Biochemist: The target is a bacterial NAD(P)-dependent oxidoreductase.

Target sequence: MAGEQVVTLGANEHGLHGASLRIAMVVGEDEYDSRGRPRDDRDASGGLWSYVDARDVAQAARLAVMHLDGLGVGNHIFNVGAADSHTRTPVGEVIERWVPELAPLAHGFDGAPYSIAKARSILGYAPRYSWRDHA

Starting minibinder sequence: PSRALERVRARPGRKVVIQIDGDDDPPLVDPDDFDDDVTVVLNGFSDAQARALRAAAEEAGLEAEVVLASDLSR

Co-folded model of the target and the binder:
Amino acid sequence: MAGEQVVTLGANEHGLHGASLRIAMVVGEDEYDSRGRPRDDRDASGGLWSYVDARDVAQAARLAVMHLDGLGVGNHIFNVGAADSHTRTPVGEVIERWVPELAPLAHGFDGAPYSIAKARSILGYAPRYSWRDHA
Amino acid sequence: PSRALERVRARPGRKVVIQIDGDDDPPLVDPDDFDDDVTVVLNGFSDAQARALRAAAEEAGLEAEVVLASDLSR
Repeated sequence: MAGEQVVTLGANEHGLHGASLRIAMVVGEDEYDSRGRPRDDRDASGGLWSYVDARDVAQAARLAVMHLDGLGVGNHIFNVGAADSHTRTPVGEVIERWVPELAPLAHGFDGAPYSIAKARSILGYAPRYSWRDHA
Repeated sequence: PSRALERVRARPGRKVVIQIDGDDDPPLVDPDDFDDDVTVVLNGFSDAQARALRAAAEEAGLEAEVVLASDLSR
């Protein structure tokens, strides 16, 4: 990603500490009746049927700020998303339907298609919100 | 070297960049716009998304300045 690469180069050459948060589609807490409604359709495939509550993005940002000194010099990239998919059907089945070239990787999968493992392990990121709480 | 690289090379600082996954070329962040304090830069969001993110950050007690990348390019 061009923006991530620019921060990385600057941090390495000039002592910058940086974190880049790659976030899924942001849903405000008042948007679960609109753009926050889950979607199984093909048009949502570009974002891998992923989303994230704005309040969880704020948590991740706060954690990144708190960890900057401990991360050291460089641009540290984290995916930030919800713990679940933005689909009514298990997301592996949705991927198999609309992105058949990914079917071998998607079979049986029902979790966050936008992996948040690095943010969980390094920042202690723990997403707290789901569209399922607004059904 | 690009103007972005020259600006980043000249002014070290700390920042957190938040961007929508898949954006190819976010606006250039000018490190001269930041003191030694930590700044959170929001890149690639609509006005409505940015308002939601600012409100959530305030409620969460984020102790860093939050700026829009689009405002830094003016």

Every structure and effect on binding here comes from computation, not experiment.

Is the binder with Ile18Met+Asp24Ser+Ala56Gly+Leu62Ala better, worse or tied with the start?

Structural biologist: Worse, by prediction, so the start remains the parent sequence. The edits fall in the first strand, the second helix and two loops. Neither design has a reliable placement on the target, so contacts cannot explain the drop.

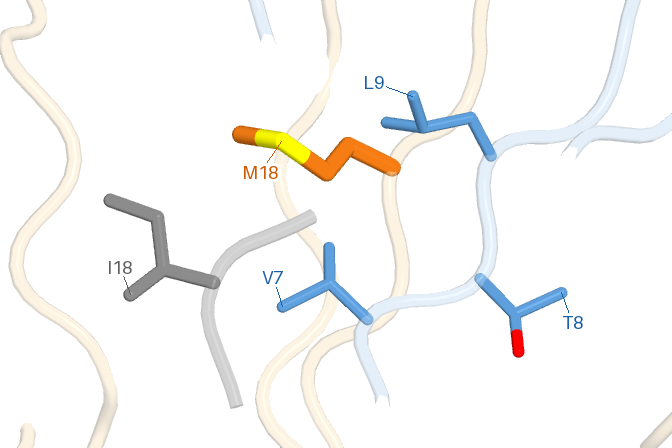
Ile18Met is overlaid near target Val7, Thr8 and Leu9, with the old side chain gray, the new one orange and target residues blue. In every panel, a dashed line is a polar contact in that particular model; the discussion ignores those that don't recur across predictions.

Biochemist: Is Val16Thr likely to hurt the interaction?

Structural biologist: No, predicted binding stays about the same, and the edit is not kept. Threonine adds a hydroxyl to the first strand while preserving valine's branched shape, but the binder's placement remains uncertain.

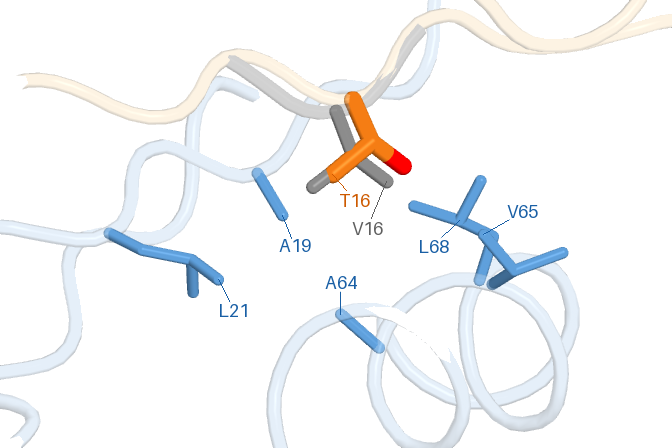
Val16Thr is shown with target Leu21, Val65 and Leu68.

Biochemist: Would Ile20Arg+Pro26Leu bind less well than the parent sequence?

Structural biologist: No, it should bind about as well, and the parent sequence stands. With a charge added to the strand and a loop proline removed, there is still no trustworthy complex to interpret.

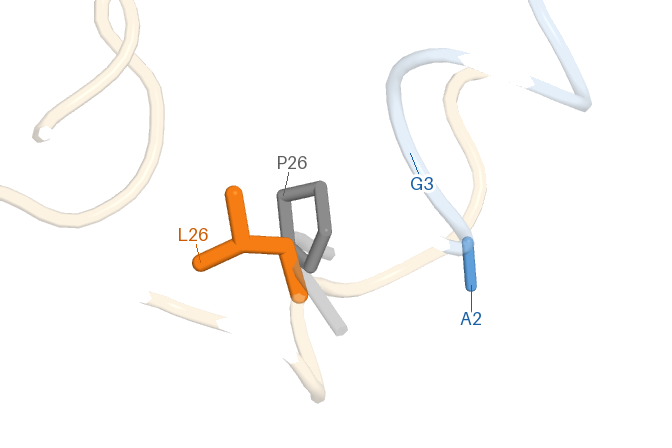
Pro26Leu is shown with target Ala2 and Gly3.

Biochemist: Consider Gln19Arg. Does it raise, lower or preserve binding?

Structural biologist: It raises predicted binding greatly and joins the parent sequence. The binder now has a well-defined placement: Arg19, in its first strand, pairs backbone to backbone with target Ala19 and Leu21 and hydrogen-bonds to target Ser20. Glutamine could make the same backbone bonds, so arginine's side chain presumably helps favor this strand alignment.

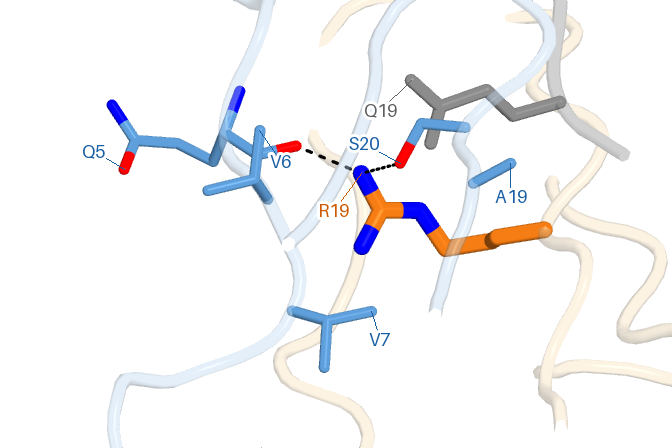
Gln19Arg is overlaid near target Val6, Ala19 and Ser20.

Biochemist: Is Arg14Lys+Lys15Glu+Pro26Phe+Asp32Asn worth it?

Structural biologist: Probably not; binding is predicted to fall sharply, so these loop edits are dropped. In the parent sequence, Arg14 forms a salt bridge with target Asp69, Lys15 and Pro26 only graze the target, and Asp32 has no consistent partner. The new design has no reliable placement. Altering the salt bridge and reversing the neighboring charge may both contribute.

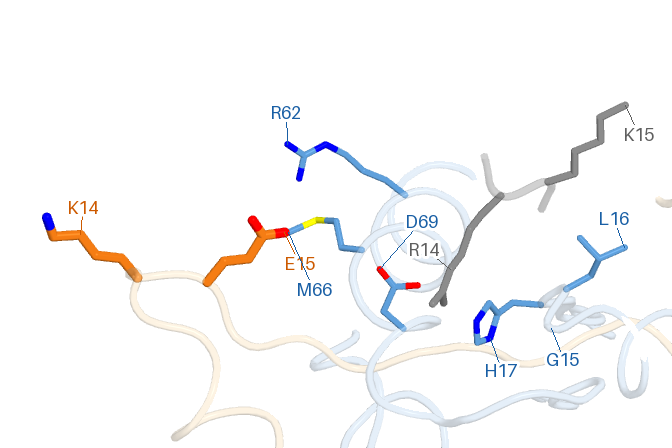
Arg14Lys+Lys15Glu is overlaid near target His17 and Asp69.

Biochemist: How would you tag Leu53Trp: better, worse or tie?

Structural biologist: Worse in the prediction, so leucine stays. From the second helix, Leu53 nestles against target Val26, Ala54 and Val57. Tryptophan instead meets target Val57, Ala58 and Ala61, and the binder shifts. Its Leu62 gains contact with target Arg62, but its Phe45 and Gln49 leave target Val26, and its Ala56 leaves target Ala54. The ring seems too bulky for the original fit.

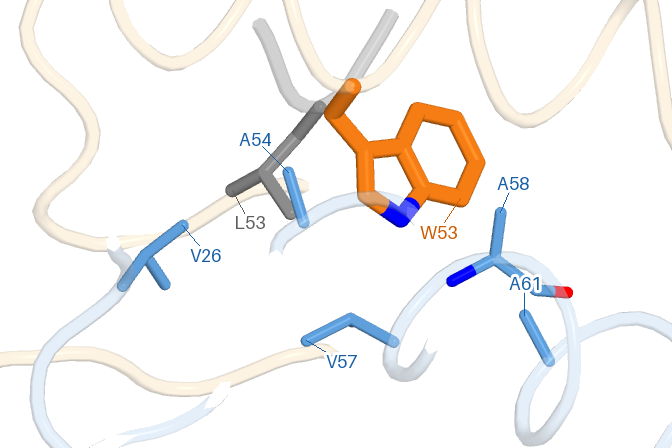
Leu53Trp is shown with target Val26, Ala54, Val57, Ala58 and Ala61.

Biochemist: Is Lys15Gln+Ile18Leu likely to hurt?

Structural biologist: Yes, a large loss is predicted, and neither edit is kept. Before the edits, binder Lys15 just brushes target His17, while strand residue Ile18 rests against target Leu21, Ala61 and Val65. Afterward, the placement is uncertain. Leucine's different branching may suit that hydrophobic patch poorly, though the lysine edit could also matter.

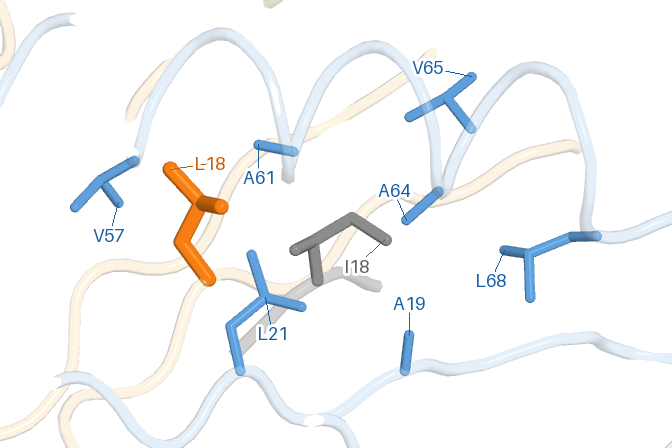
Ile18Leu is overlaid near target Leu21, Ala61 and Val65.

Biochemist: Would Lys15Asp+Gln49Phe bind less well than the parent sequence?

Structural biologist: Yes, far less well by prediction, so it is set aside. No dependable complex remains. Phenylalanine may crowd the spot where helix residue Gln49 meets target Val26. Yet this is also the third design to lose its placement with binder Lys15 replaced, so that lysine may matter more than its light contact suggests.

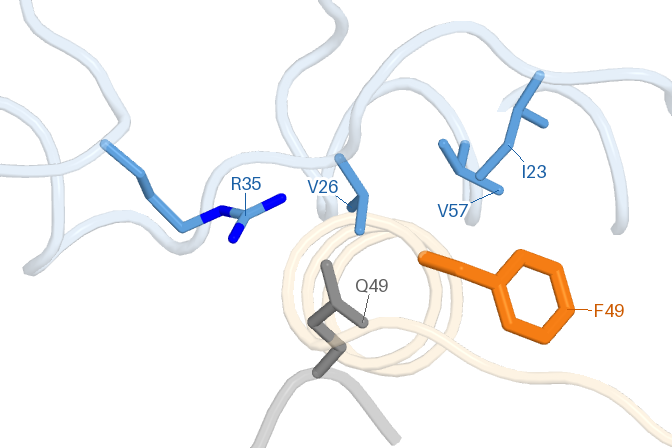
Gln49Phe is overlaid near target Val26 and Arg35.

Biochemist: Does Leu5Val+Glu6Lys+Arg14Met+Arg19Glu raise, lower or preserve binding?

Structural biologist: It lowers computed binding steeply, and the parent sequence stays. There, first-helix Leu5 grazes target Arg62, and Glu6 makes a backbone hydrogen bond to it. The edits also remove the charge that pairs with target Asp69 and reverse the one at binder position 19. The placement becomes unreliable, and no single edit can be blamed.

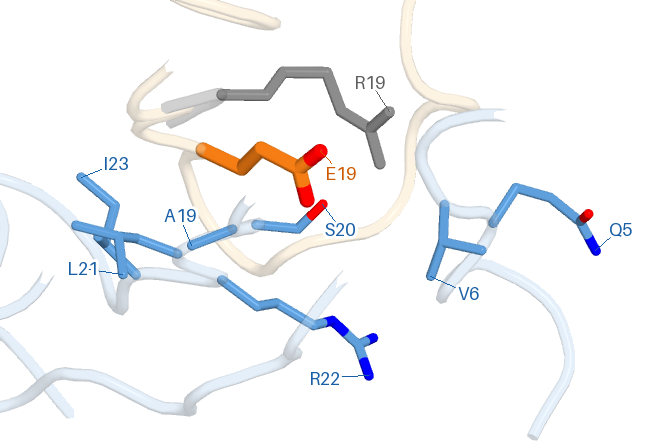
Arg19Glu is overlaid near target Ala19, Ser20 and Leu21.

Biochemist: What about Leu28Val+Ala57Leu? Worth it?

Structural biologist: Probably, yes. A gain is predicted, and both edits carry forward. In the second helix, Ala57 scarcely reaches target Ala58, whereas leucine sits against it. Loop residue 28 gives up only a glancing contact with target Val6. The added hydrophobic contact is the likelier cause, although neither edit is tested alone.

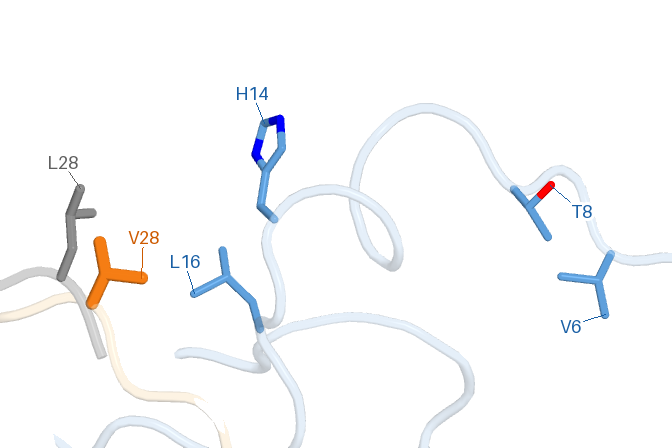
Leu28Val is shown with target Val6, Thr8 and Leu16.

Biochemist: Better, worse or tie for Arg11Lys+Arg14His+Val17Lys+Ala52Leu?

Structural biologist: Worse, as modelled, so none is kept. Binder Lys11 preserves a salt bridge to target Asp69, but His14 trades its position's bridge for contact with target His17. In the strand, Lys17 adds backbone pairing with target His17, and Arg19 reaches target Val7. In the helix, Leu52 sits closer against target Gly28 and Ala54, while Ala56 loses target Arg55. The losses apparently outweigh the new contacts.

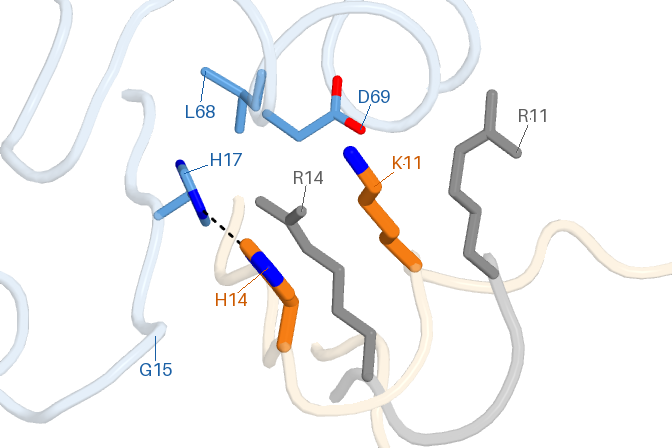
Arg11Lys+Arg14His is shown with target His17 and Asp69.

Biochemist: Is Leu53Ala+Leu62Gln likely to hurt the interaction?

Structural biologist: Yes, predicted binding drops heavily, and both leucines stay. Alanine is probably too short to cover target Val26, Ala54 and Val57 as Leu53 does. Glutamine puts a polar group where loop residue Leu62 lies against target Ala61, Arg62 and Val65. Either could explain why the binder has no clear placement.

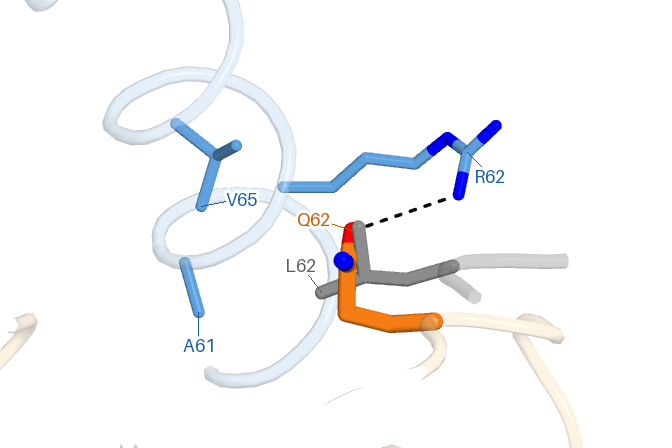
Leu62Gln is shown with target Ala61, Arg62 and Val65.

Biochemist: Would Glu6Asp+Arg11Pro+Gly22Arg+Gln49Glu bind less well?

Structural biologist: No, it is expected to bind better, and it becomes the parent sequence. Binder Glu49 replaces glutamine's packing against target Val26 and Arg35 with a salt bridge to that arginine. In a loop, Arg22 lies against target Ala24 and hydrogen-bonds to its backbone, where glycine has no lasting contact. Binder Asp6 retains the backbone bond to target Arg62, while Pro11 gives up a salt bridge to target Asp69. The new polar contacts plausibly more than repay that loss.

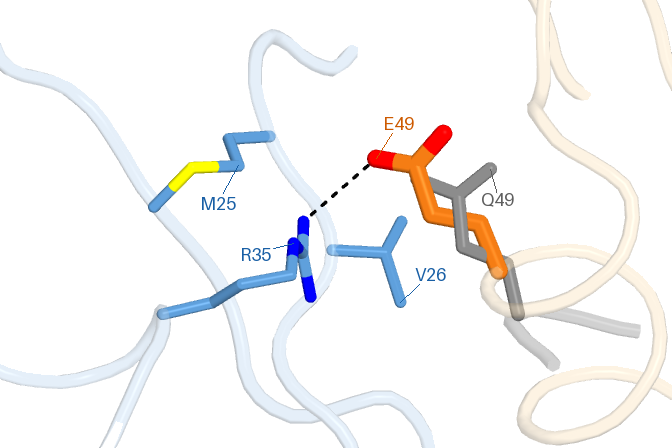
Gln49Glu is shown with target Met25, Val26 and Arg35.

Biochemist: Consider Arg14Gln+Glu49Tyr+Ala52Gly+Leu62Tyr. What happens to binding?

Structural biologist: It is predicted to fall a long way, so the design is dropped. Its placement is uncertain, and it lacks the charges that bridge to target Asp69 and Arg35. Glycine may also loosen the second helix, and tyrosine may fit less well than leucine against target Ala61 and Val65.

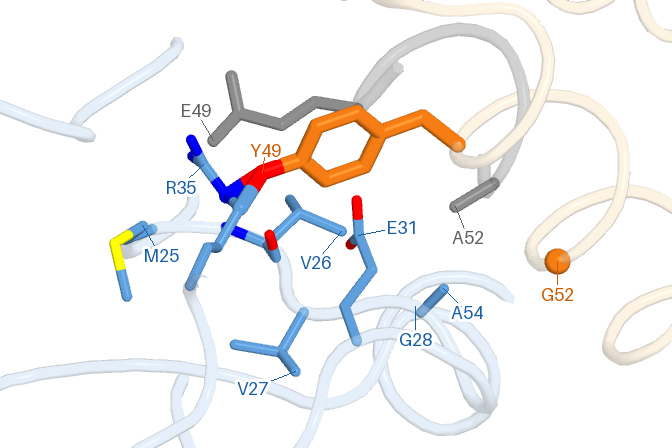
Glu49Tyr+Ala52Gly is shown with target Gly28, Arg35 and Ala54.

Biochemist: Is Arg9Pro+Leu53Phe worth making?

Structural biologist: Probably not; a large drop is predicted, and the parent sequence holds. Loop residue 9 loses only a faint contact with target Val65. Binder Phe53 keeps target Ala54 and Val57 but loses Val26, and binder Ala56 parts from target Ala54. New contacts from binder Val17, Ile18 and Arg22 evidently do not compensate. The ring may unseat the helix, though proline could contribute.

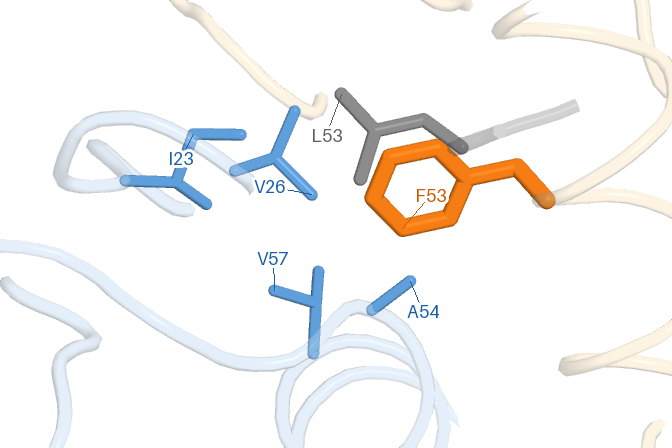
Leu53Phe is shown with target Val26, Ala54 and Val57.

Biochemist: And Leu53Tyr: better, worse or tie?

Structural biologist: Far worse by prediction, so it is not kept. Tyrosine touches the same target residues as leucine, and binder Leu5 gains target Arg62, but binder Ala56 loses target Ala54 and Arg55. All three aromatic replacements cost Ala56 its contact with target Ala54, suggesting that a ring props this part of the helix away.

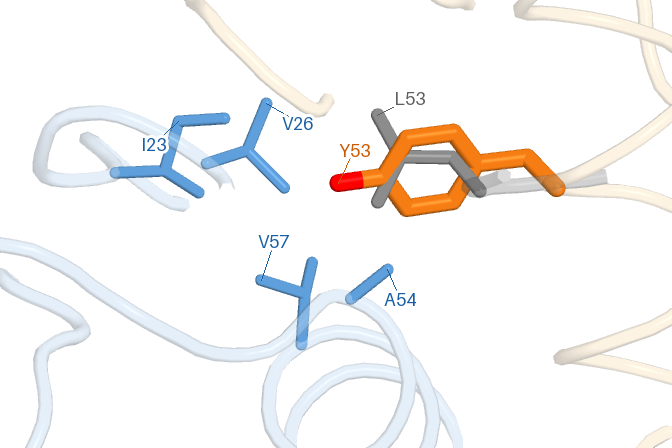
Leu53Tyr is shown with target Ile23, Val26, Ala54 and Val57.

Biochemist: Is Val17Ile+Val28Pro likely to hurt?

Structural biologist: No, predicted binding is about level, and the parent sequence stays. Strand residue Ile17 adds packing with target Leu16 and backbone pairing with target His17, which binder Arg14 now also leans against. Binder position 28 still has no regular partner. Binder Glu59 comes close to target Glu29, and repulsion may offset the gains.

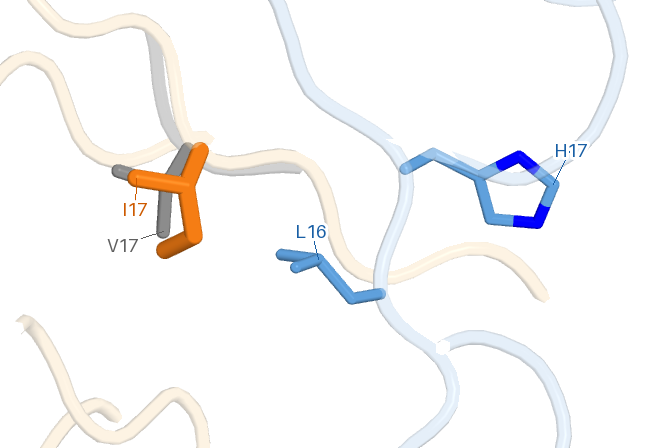
Val17Ile is shown with target Leu16 and His17.

Biochemist: Which design is best overall?

Structural biologist: The one carrying Glu6Asp+Arg11Pro+Gln19Arg+Gly22Arg+Leu28Val+Gln49Glu+Ala57Leu. It is predicted to bind far better than the start, with a confidently modelled interface.

Its sequence: PSRALDRVRAPPGRKVVIRIDRDDDPPVVDPDDFDDDVTVVLNGFSDAEARALRAALEEAGLEAEVVLASDLSR

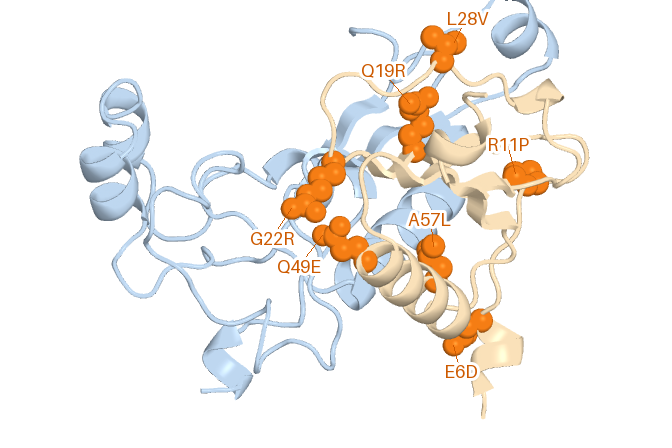
The final complex has the target in pale blue, the binder in pale orange and side chains that differ from the start as orange spheres.

Biochemist: What does this target want from a binder?

Structural biologist: The predictions favor a strand whose residues 17, 19 and 21 pair with the backbone of target Ala19, Leu21 and Ile23. Arginine at binder position 19 is the only gain traced to a single edit.

Alongside that strand, they favor aliphatic side chains on the target's hydrophobic face: Ile18 and Leu62 against target Ala61 and Val65, Leu53 against target Val26, Ala54 and Val57, a small Ala56 against target Ala54, and Leu57 against target Ala58. Around it, they favor Arg14 opposite target Asp69, Glu49 opposite target Arg35, and Arg22 at the backbone of target Ala24.

They argue most clearly against aromatic rings at binder position 53. Shrinking that leucine, or replacing binder Arg14, Lys15, Ile18 or Leu62, also looks risky, although that evidence comes only from combined edits.